# Antibody substitutions at the surface of RimM

The target is the bacterial 16S rRNA processing protein RimM.

Target sequence: MSELEKDEFYNKDLIGCSVFSEESKCFGKIVRILETKSGALLEVYNNNTTYLIPLNKSFVMAININDKALVIKNLEKIASL

Starting antibody Fv, with each chain numbered sequentially: VH: EVQLVESGGGLVQPGKSLKLSCEASGFTLSKHTAHWVRQAPGRGLESVAYIYRLPSMQKYADAVKGRFTVSRDNAKNLLFLQMNILKSEDTAMYYCARESNGLEYWGQGTMVTVSS VL: DIQMTQSPSSLPASLGDRVTINCQASQDVFDLVNWYQQKPGKAPKLLIYYADDLADGVPSRFSGSGSGRDSSFTISSLESEDIGSYYCQQGYSDPLTFGPGTKLEIK

In silico complex, binder last:
């Protein structure tokens, strides 16, 4: 992905994507993106609850737009909070 | 221009049901998170429910869980609030709002009065 | 749930005054705080989003600041059309919650 497409691409295409742990377990879908001054947060909806994931390389390991999927580091720990 | 118009309010007895509608124009409702916010007479604002742009994904205030249902009709550009088992504390002006950065667009509200 | 508080609850002020309204969240909400004005008999209007960003068409005499648990809203020079109630709202964690409001009156 190019840097110019990164913010537009992520915002346009990330809503509706499923988020997966490194073990390929699905923990919900992205429903909102919160644009804070310290960076974007992905709001993920799972089983009538929501949780937030920072949109950066410390948390997001992979993005596959065509498959509507993200792989998130330590997702089971994040999603339990 | 973006407009939201609520309807369906009125006087209703406790324990009864009422369905509110919000007609959106100037934009496609299903592309945005949409909210119901209420205000009891002389009181502050209270979030009631909101529905994300993704199908079947919504949230409710604790005070209305199990009694209220938010839904939308994408073809008609309508947002709904089905209110069941109404209580006197549900008496309020009900606003429909569209989220962008914050709740930028609001309707003028429809009044619901729950009284015997 | 994140509880929001506001101070003061009622604020009498004179035209031309600088007025400040404070908002405090029960936990960290970052800069995800919005401010609304509600004039008597009208629907709320968004003034400030994300702590300090002005909504479209909002006069520059309105401003906001804050992060973490604490945020504030300021009118630099009060005008007669600014009468009404002002609400903060956190947009960080569901359920999204409003402050109890501050009623601004001209004395």
């Amino acid at each position: 992905m190019s840097e110019l497409e990164k913010d537009e691409f992520y915002n346009k295409d990330l809503i509706g994507c499923s988020v997966f742990s490194e073990e390929s377990k699905c923990f919900g879908k992205i429903v909102r993106i919160l644009e804070t001054k310290s960076g974007a947060l992905l709001e993920v909806y799972n089983n009538n609850t929501t949780y937030l994931i920072p949109l950066n390389k410390s948390f997001v390991m992979a993005i596959n737009i065509n498959d509507k999927a993200l792989v998130i580091k330590n997702l089971e720990k994040i999603a339990s909070l | 221009e973006v407009q939201l118009v609520e309807s369906g309010g009125g006087l209703v007895q406790p324990g009864k049901s009422l369905k509110l509608s919000c007609e959106a124009s100037g934009f496609t409702l299903s592309k945005h998170t949409a909210h119901w916010v209420r205000q009891a007479p002389g009181r502050g604002l209270e979030s009631v429910a909101y529905i994300y742009r993704l199908p079947s994904m919504q949230k409710y205030a604790d005070a209305v869980k199990g009694r209220f249902t938010v839904s939308r009709d994408n073809a008609k550009n309508l947002l709904f609030l089905q209110m069941n088992i109404l209580k006197s504390e549900d008496t309020a002006m009900y606003y429909c709002a569209r989220e962008s950065n914050g709740l930028e667009y609001w309707g003028q509200g429809t009044m619901v009065t729950v009284s015997s | 749930d994140i509880q929001m508080t506001q101070s003061p609850s009622s604020l009498p002020a004179s035209l031309g005054d600088r007025v400040t309204i404070n908002c405090q969240a029960s936990q960290d909400v970052f800069d995800l705080v919005n401010w609304y004005q509600q004039k008597p008999g009208k629907a709320p209007k968004l003034l400030i989003y994300y702590a300090d960003d002005l909504a479209d068409g909002v006069p520059s005499r309105f401003s906001g600041s804050g992060s973490g648990r604490d945020s504030s809203f300021t009118i630099s020079s009060l005008e007669s059309e600014d009468i009404g109630s002002y609400y903060c709202q956190q947009g960080y964690s569901d359920p999204l919650t409003f402050g109890p409001g501050t009623k601004l009156e001209i004395k």

Every structure and outcome here is a computed prediction, and none is a laboratory measurement.

## Variant 1

With heavy Ser56 to Leu, heavy Lys59 to Thr and light Asp94 to His, the antibody is predicted to bind far less strongly than the starting design, our first reference. Originally, Ser56 grazes target Tyr45, Lys59 hydrogen-bonds to the target Asn48 backbone, and Asp94 to target Thr50. No reliable complex emerges, perhaps because those bonds are disrupted.

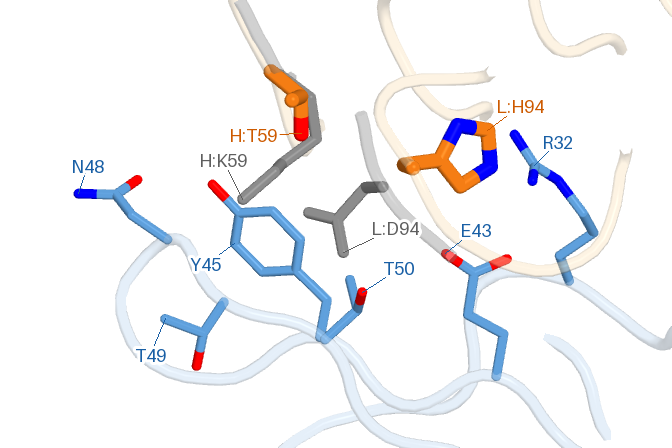
Heavy Lys59 to Thr and light Asp94 to His on the earlier pose near target Asn48 and Thr50, with old side chains gray, new ones orange and target residues blue. In every panel, a dashed line is a polar contact in that particular model; a bond that most other predictions lack is treated as absent in the text.

## Variant 2

For heavy Thr33 to Ile, predicted binding strength grows. In CDR-H1, threonine only brushes target Arg32, whereas isoleucine rests against it, probably covering the hydrocarbon part of arginine's side chain. Heavy Tyr52 also settles against Arg32 as heavy Glu99 loses its packing there. This becomes the reference.

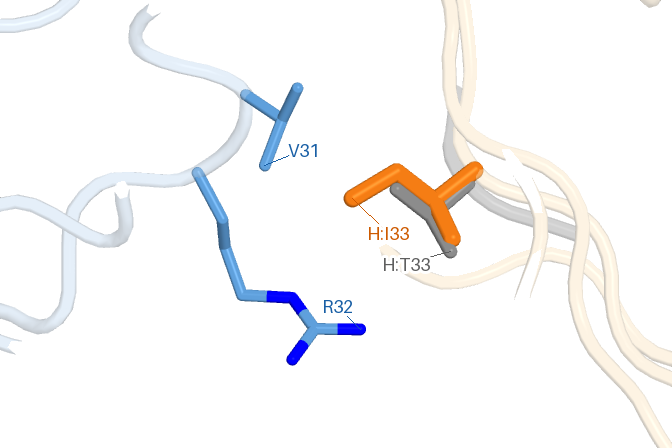
Heavy Thr33 to Ile beside target Val31 and Arg32.

## Variant 3

In simulations, combining heavy Met57 to Val, light Asp31 to Glu and light Asp53 to Asn makes predicted binding less favorable. Valine keeps target Tyr45 but loses target Lys29. Both aspartates give up salt bridges to target Lys37: Glu31 hydrogen-bonds to target Ser38 instead, while Asn53 simply lies against the lysine. Lost charge pairing is a plausible cause.

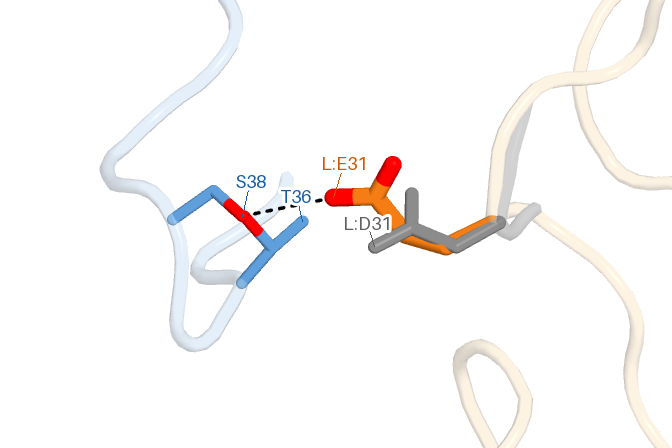
Light Asp31 to Glu near target Thr36 and Ser38, with the old binder on the new pose.

## Variant 4

What heavy Tyr52 to Ser, light Asp31 to Asn and light Asp52 to Glu do to predicted binding is reduce it sharply. Tyr52 normally lies across target Val31, Arg32, Glu43 and Tyr45, while both aspartates pair with target Lys37. With both regions altered and no dependable pose, the blame cannot be divided.

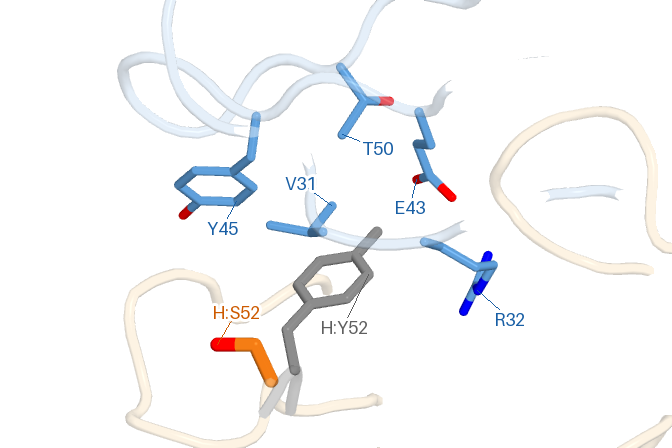
Heavy Tyr52 to Ser on the earlier pose, near target Val31, Arg32, Glu43 and Tyr45.

## Variant 5

Given heavy Tyr52 to Gln alone, the antibody is expected to bind much less strongly, and its placement becomes uncertain. This CDR-H2 tyrosine both covers the target's strands and hydrogen-bonds to target Glu43. Glutamine can form hydrogen bonds too, so the broad, rigid ring is probably what it cannot replace.

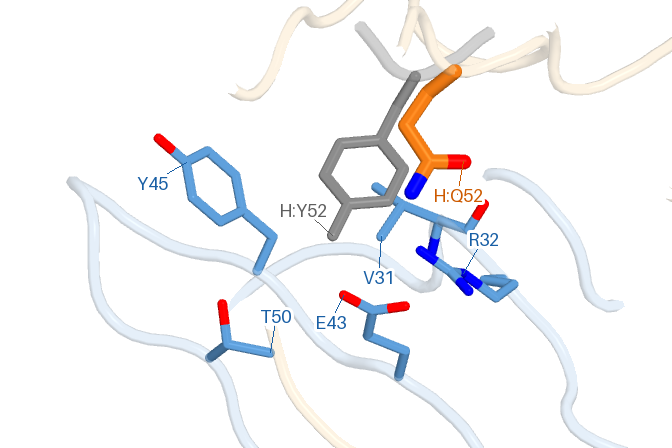
Heavy Tyr52 to Gln near target Val31, Arg32, Glu43 and Tyr45.

## Variant 6

For heavy Gln58 to Ile, computed binding strength shrinks. The hydrogen bond to target Tyr45 uses the backbone and survives, but nearby heavy Leu54 loses contact with target Val31. The branched side chain may shift CDR-H2, though the contacts offer little explanation.

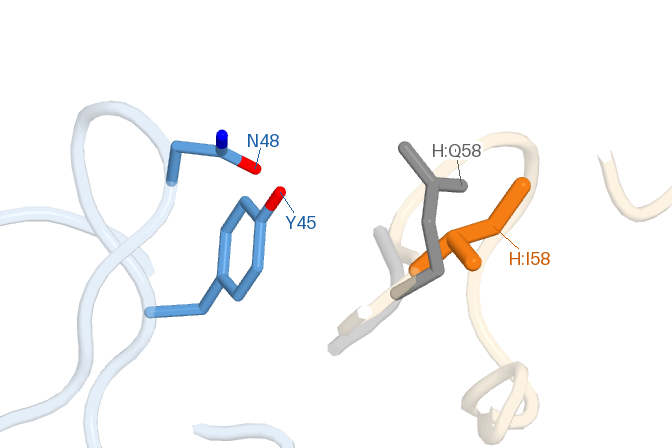
Heavy Gln58 to Ile near target Tyr45 and Asn48.

## Variant 7

Simulated with heavy Arg53 to Gln, heavy Leu54 to Asp and light Tyr50 to Met, the antibody is predicted to bind more favorably. Gln53, like the arginine, only skims target Ile15. Asp54 abandons leucine's contacts with target Gly16, Lys29 and Val31. Met50 stays against target Glu35 but drops a backbone hydrogen bond to target Lys37. These losses do not explain the gain, but all three substitutions enter the reference.

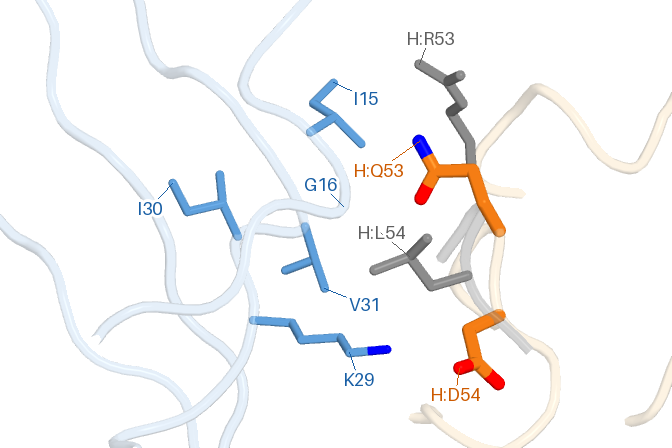
Heavy Leu54 to Asp and Arg53 to Gln near target Ile15, Gly16, Lys29 and Val31.

## Variant 8

The modelled effect of light Asp31 to Glu is to reduce binding. This CDR-L1 residue still touches target Lys37 and hydrogen-bonds to its backbone, but no longer sits against target Thr36. Light Tyr92 also loses target Leu41. The charge is unchanged, so the extra length probably spoils a close fit.

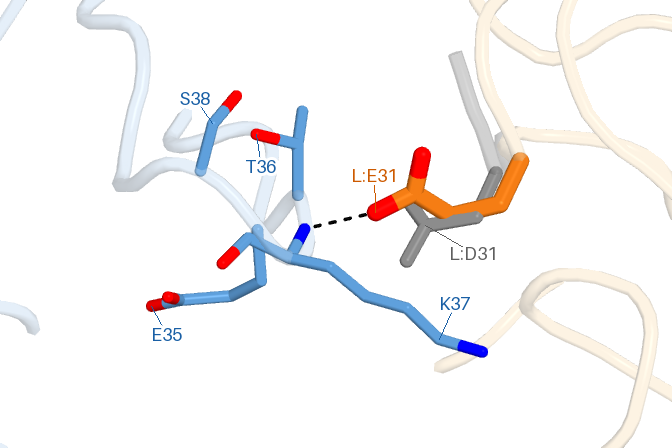
Light Asp31 to Glu beside target Thr36 and Lys37.

## Variant 9

If light Asp31 changes to Asn, the antibody is predicted to bind far less strongly, with no trustworthy pose. Asparagine matches aspartate's size but is neutral, and likely a poorer partner for the backbone NH and positive charge of target Lys37. Taken with glutamate, this suggests that both length and charge matter.

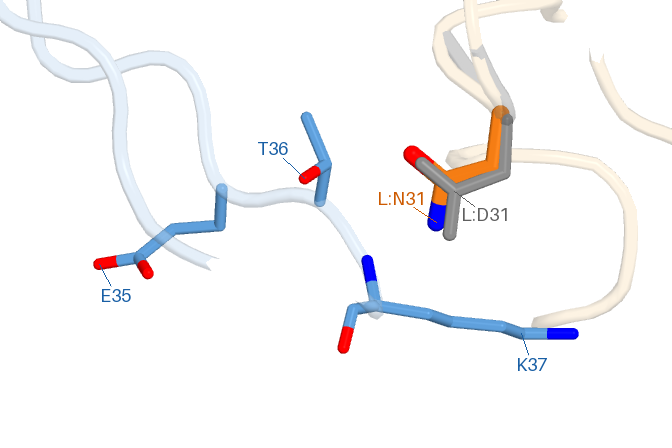
Light Asp31 to Asn on the earlier pose, beside target Thr36 and Lys37.

## Variant 10

For light Val29 to Ile, predicted binding strength stays about level. Neither side chain makes lasting contact with the target from this CDR-L1 position, so the added carbon appears to have nothing to engage. The reference keeps valine.

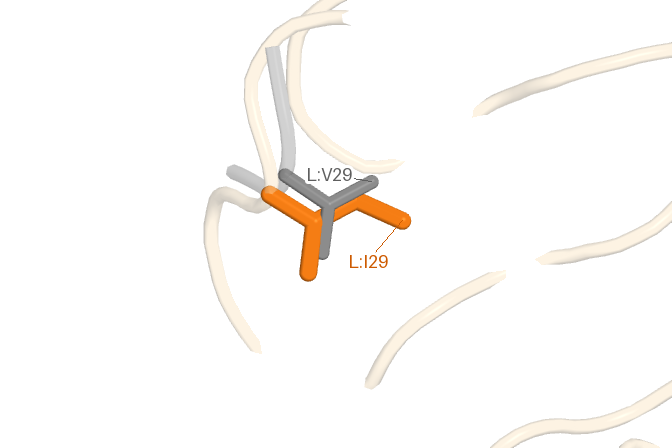
Light Val29 to Ile, with no target residue close enough to draw.

## Variant 11

In simulations, the variant with light Phe30 to Tyr, Asp52 to Lys and Leu96 to Gln is predicted to bind far less favorably and finds no convincing pose. In the reference, Phe30 leans on target Thr36, Leu96 grazes target Arg32, and Asp52 forms a salt bridge with target Lys37. Putting lysine opposite lysine is the obvious suspect, though it is not tested alone.

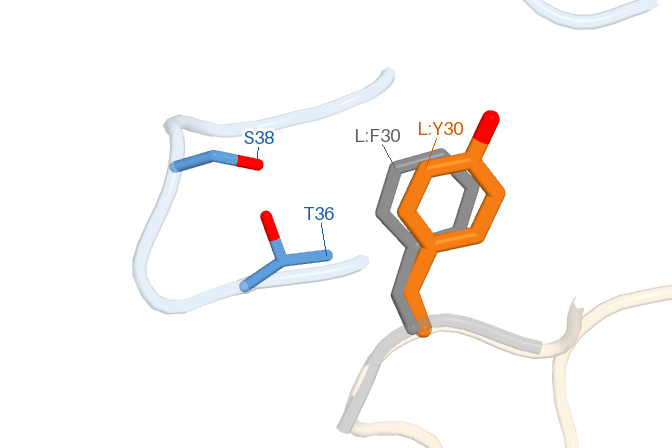
Light Phe30 to Tyr on the earlier pose, near target Thr36 and Ser38.

## Variant 12

What heavy Met57 to Val, light Phe30 to Leu and light Asp53 to Glu do to predicted binding is improve it. Valine again keeps target Tyr45 and loses Lys29, and Leu30 touches target Thr36 more lightly than phenylalanine did. Asp53 had drifted out of contact, whereas the longer Glu53 forms a salt bridge with target Lys37.

That bridge may help, but so may heavy Tyr52 regaining its packing against target Arg32 and Glu43, or heavy Lys59 hydrogen-bonding to target Thr50. The trio becomes the reference.

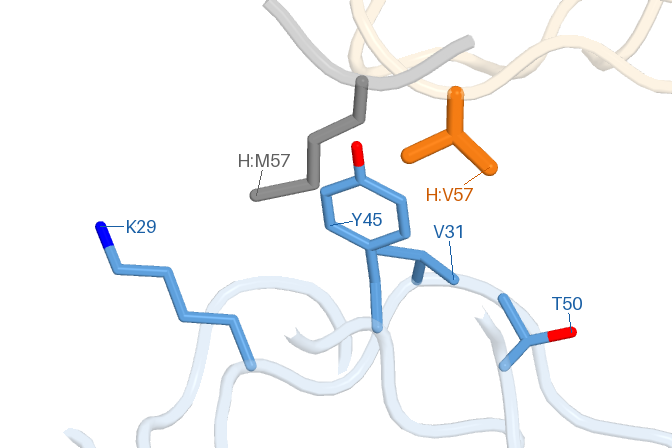
Heavy Met57 to Val near target Lys29 and Tyr45.

## Variant 13

With light Asp94 to Gln, the antibody is expected to bind less strongly. This CDR-L3 aspartate now sits near the like charge of target Glu43, so a neutral residue might seem a relief. Glutamine, however, only skims target Arg32 and Glu43, and the contacts do not account for the decline.

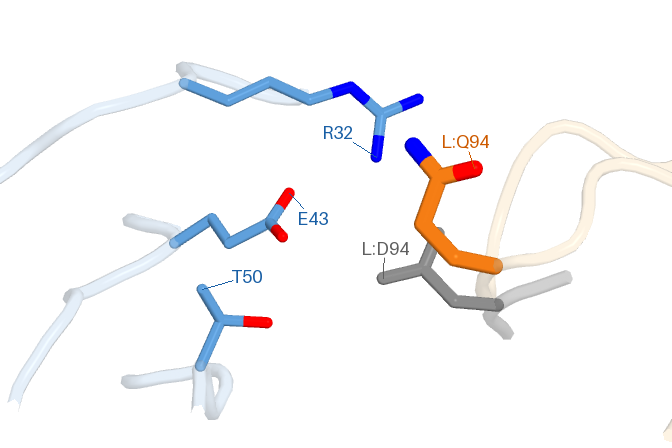
Light Asp94 to Gln near target Arg32, Glu43 and Thr50.

## Variant 14

For heavy Tyr52 to Ser, light Leu32 to Ala and light Tyr92 to Asn, computed binding strength falls steeply. The antibody adopts a different pose, with Ser52 brushing target Leu52 and both light residues near target Ile15. Shrinking three large side chains probably removes the surface that held it against the target's strands.

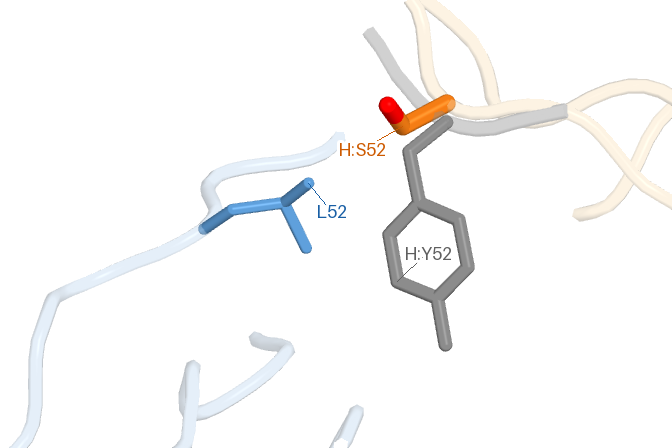
Heavy Tyr52 to Ser near target Leu52, with the old binder on the new pose.

## Variant 15

Simulated with light Leu32 to Ile, Tyr92 to Asn and Asp94 to Leu, the antibody is expected to bind far less favorably. Ile32 preserves the contacts with target Leu34 and Thr36, and Leu94 only grazes target Arg32 and Glu43. Small, polar Asn92 scarcely reaches target Leu41 and Leu52, which tyrosine covered. Uncovering that hydrophobic patch is a likely contributor.

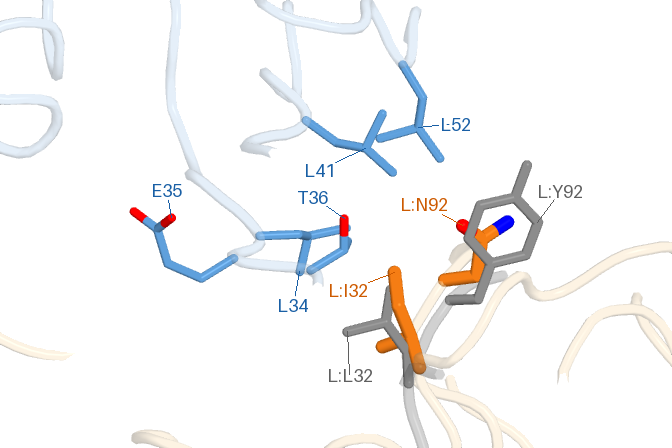
Light Leu32 to Ile and Tyr92 to Asn near target Leu34, Thr36, Leu41 and Leu52.

## Variant 16

The predicted effect of light Leu30 to Pro, Asp31 to Glu and Tyr92 to His is a large drop in binding, with no settled pose. Glu31 is already unfavorable alone. Proline may also bend CDR-L1 beside target Thr36, and histidine offers the target's leucines a smaller, more polar ring.

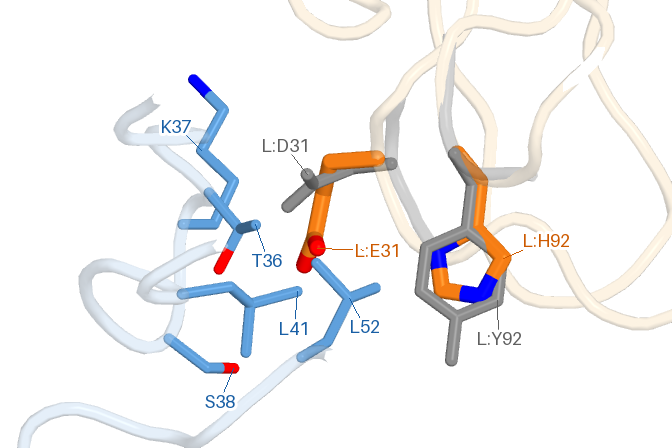
Light Tyr92 to His and Asp31 to Glu on the earlier pose, near target Lys37, Leu41 and Leu52.

## Variant 17

Given heavy Val57 to Arg, light Asp31 to Asn and light Tyr92 to Leu, the antibody is predicted to bind much less strongly and cannot be reliably placed. Asn31 alone had a similar effect earlier. We therefore learn little about arginine beside target Tyr45, or leucine against target Leu41 and Leu52.

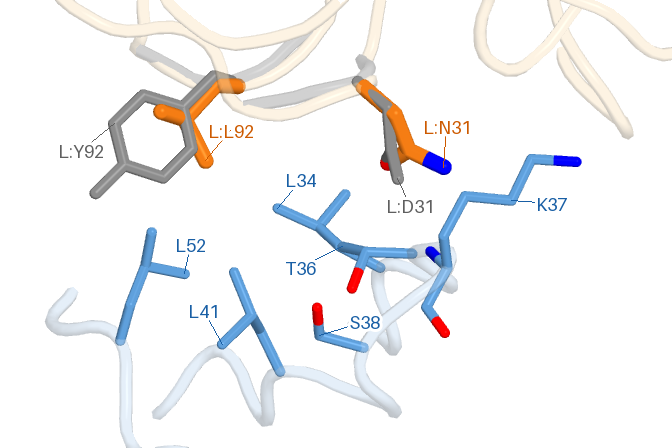
Light Asp31 to Asn and Tyr92 to Leu on the earlier pose, near target Thr36, Lys37, Leu41 and Leu52.

## Variant 18

For heavy Ile33 to Leu, heavy Val57 to Leu and light Asp31 to Ser, modelled binding strength plunges, leaving no credible pose. The leucines reshape side chains that meet target Arg32 and Tyr45. Serine removes the negative charge beside target Lys37, which may be sufficient given the asparagine result.

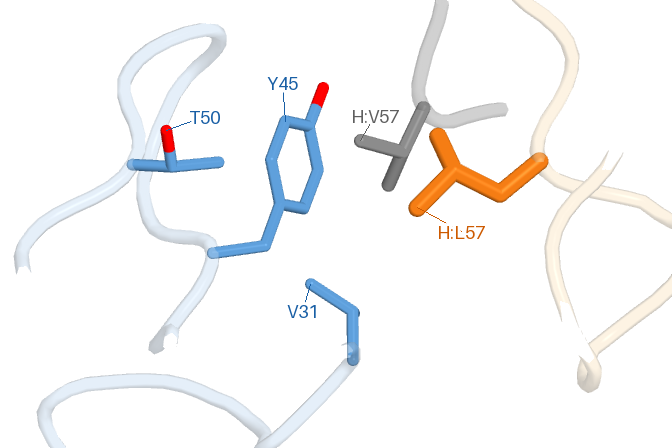
Heavy Val57 to Leu near target Val31, Tyr45 and Thr50.

## What RimM wants from a binder

The best design is variant 12, predicted to bind far better than the start, with a confidently modelled interface. It carries heavy Ile33, Gln53, Asp54 and Val57, with light Leu30, Met50 and Glu53.

Final sequence: VH: EVQLVESGGGLVQPGKSLKLSCEASGFTLSKHIAHWVRQAPGRGLESVAYIYQDPSVQKYADAVKGRFTVSRDNAKNLLFLQMNILKSEDTAMYYCARESNGLEYWGQGTMVTVSS VL: DIQMTQSPSSLPASLGDRVTINCQASQDVLDLVNWYQQKPGKAPKLLIYMADELADGVPSRFSGSGSGRDSSFTISSLESEDIGSYYCQQGYSDPLTFGPGTKLEIK

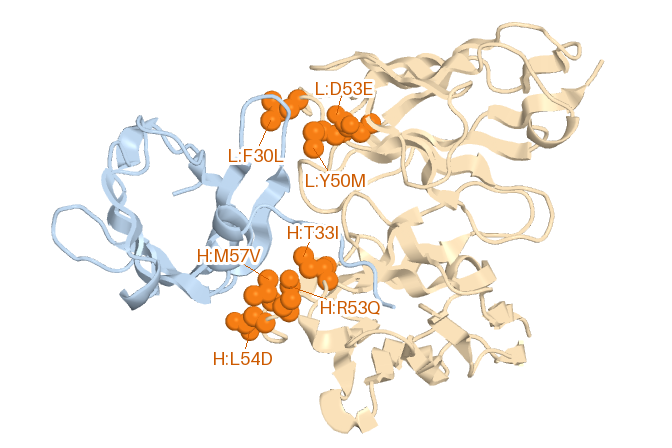
The final complex, with the target pale blue, the binder pale orange and side chains changed from the start as orange spheres.

On the target's strands, the predictions favor large or hydrophobic side chains. Heavy Tyr52 covers target Val31 and Arg32 and hydrogen-bonds to Glu43, while heavy Ile33 lies against Arg32, whose charge pairs with heavy Glu99. Light Leu32 and Tyr92 cover target Leu34, Leu41 and Leu52, though neither is varied alone.

At the target's Thr36–Lys37 loop, the predictions favor acidic residues of suitable reach: short light Asp31 against the backbone, with light Asp52 and Glu53 pairing with the lysine.

They disfavor lengthening or neutralizing light Asp31, trading heavy Tyr52 for a smaller polar residue, and introducing heavy Ile58 or light Gln94. With less certainty, they also argue against replacing light Tyr92 or placing a positive charge opposite target Lys37.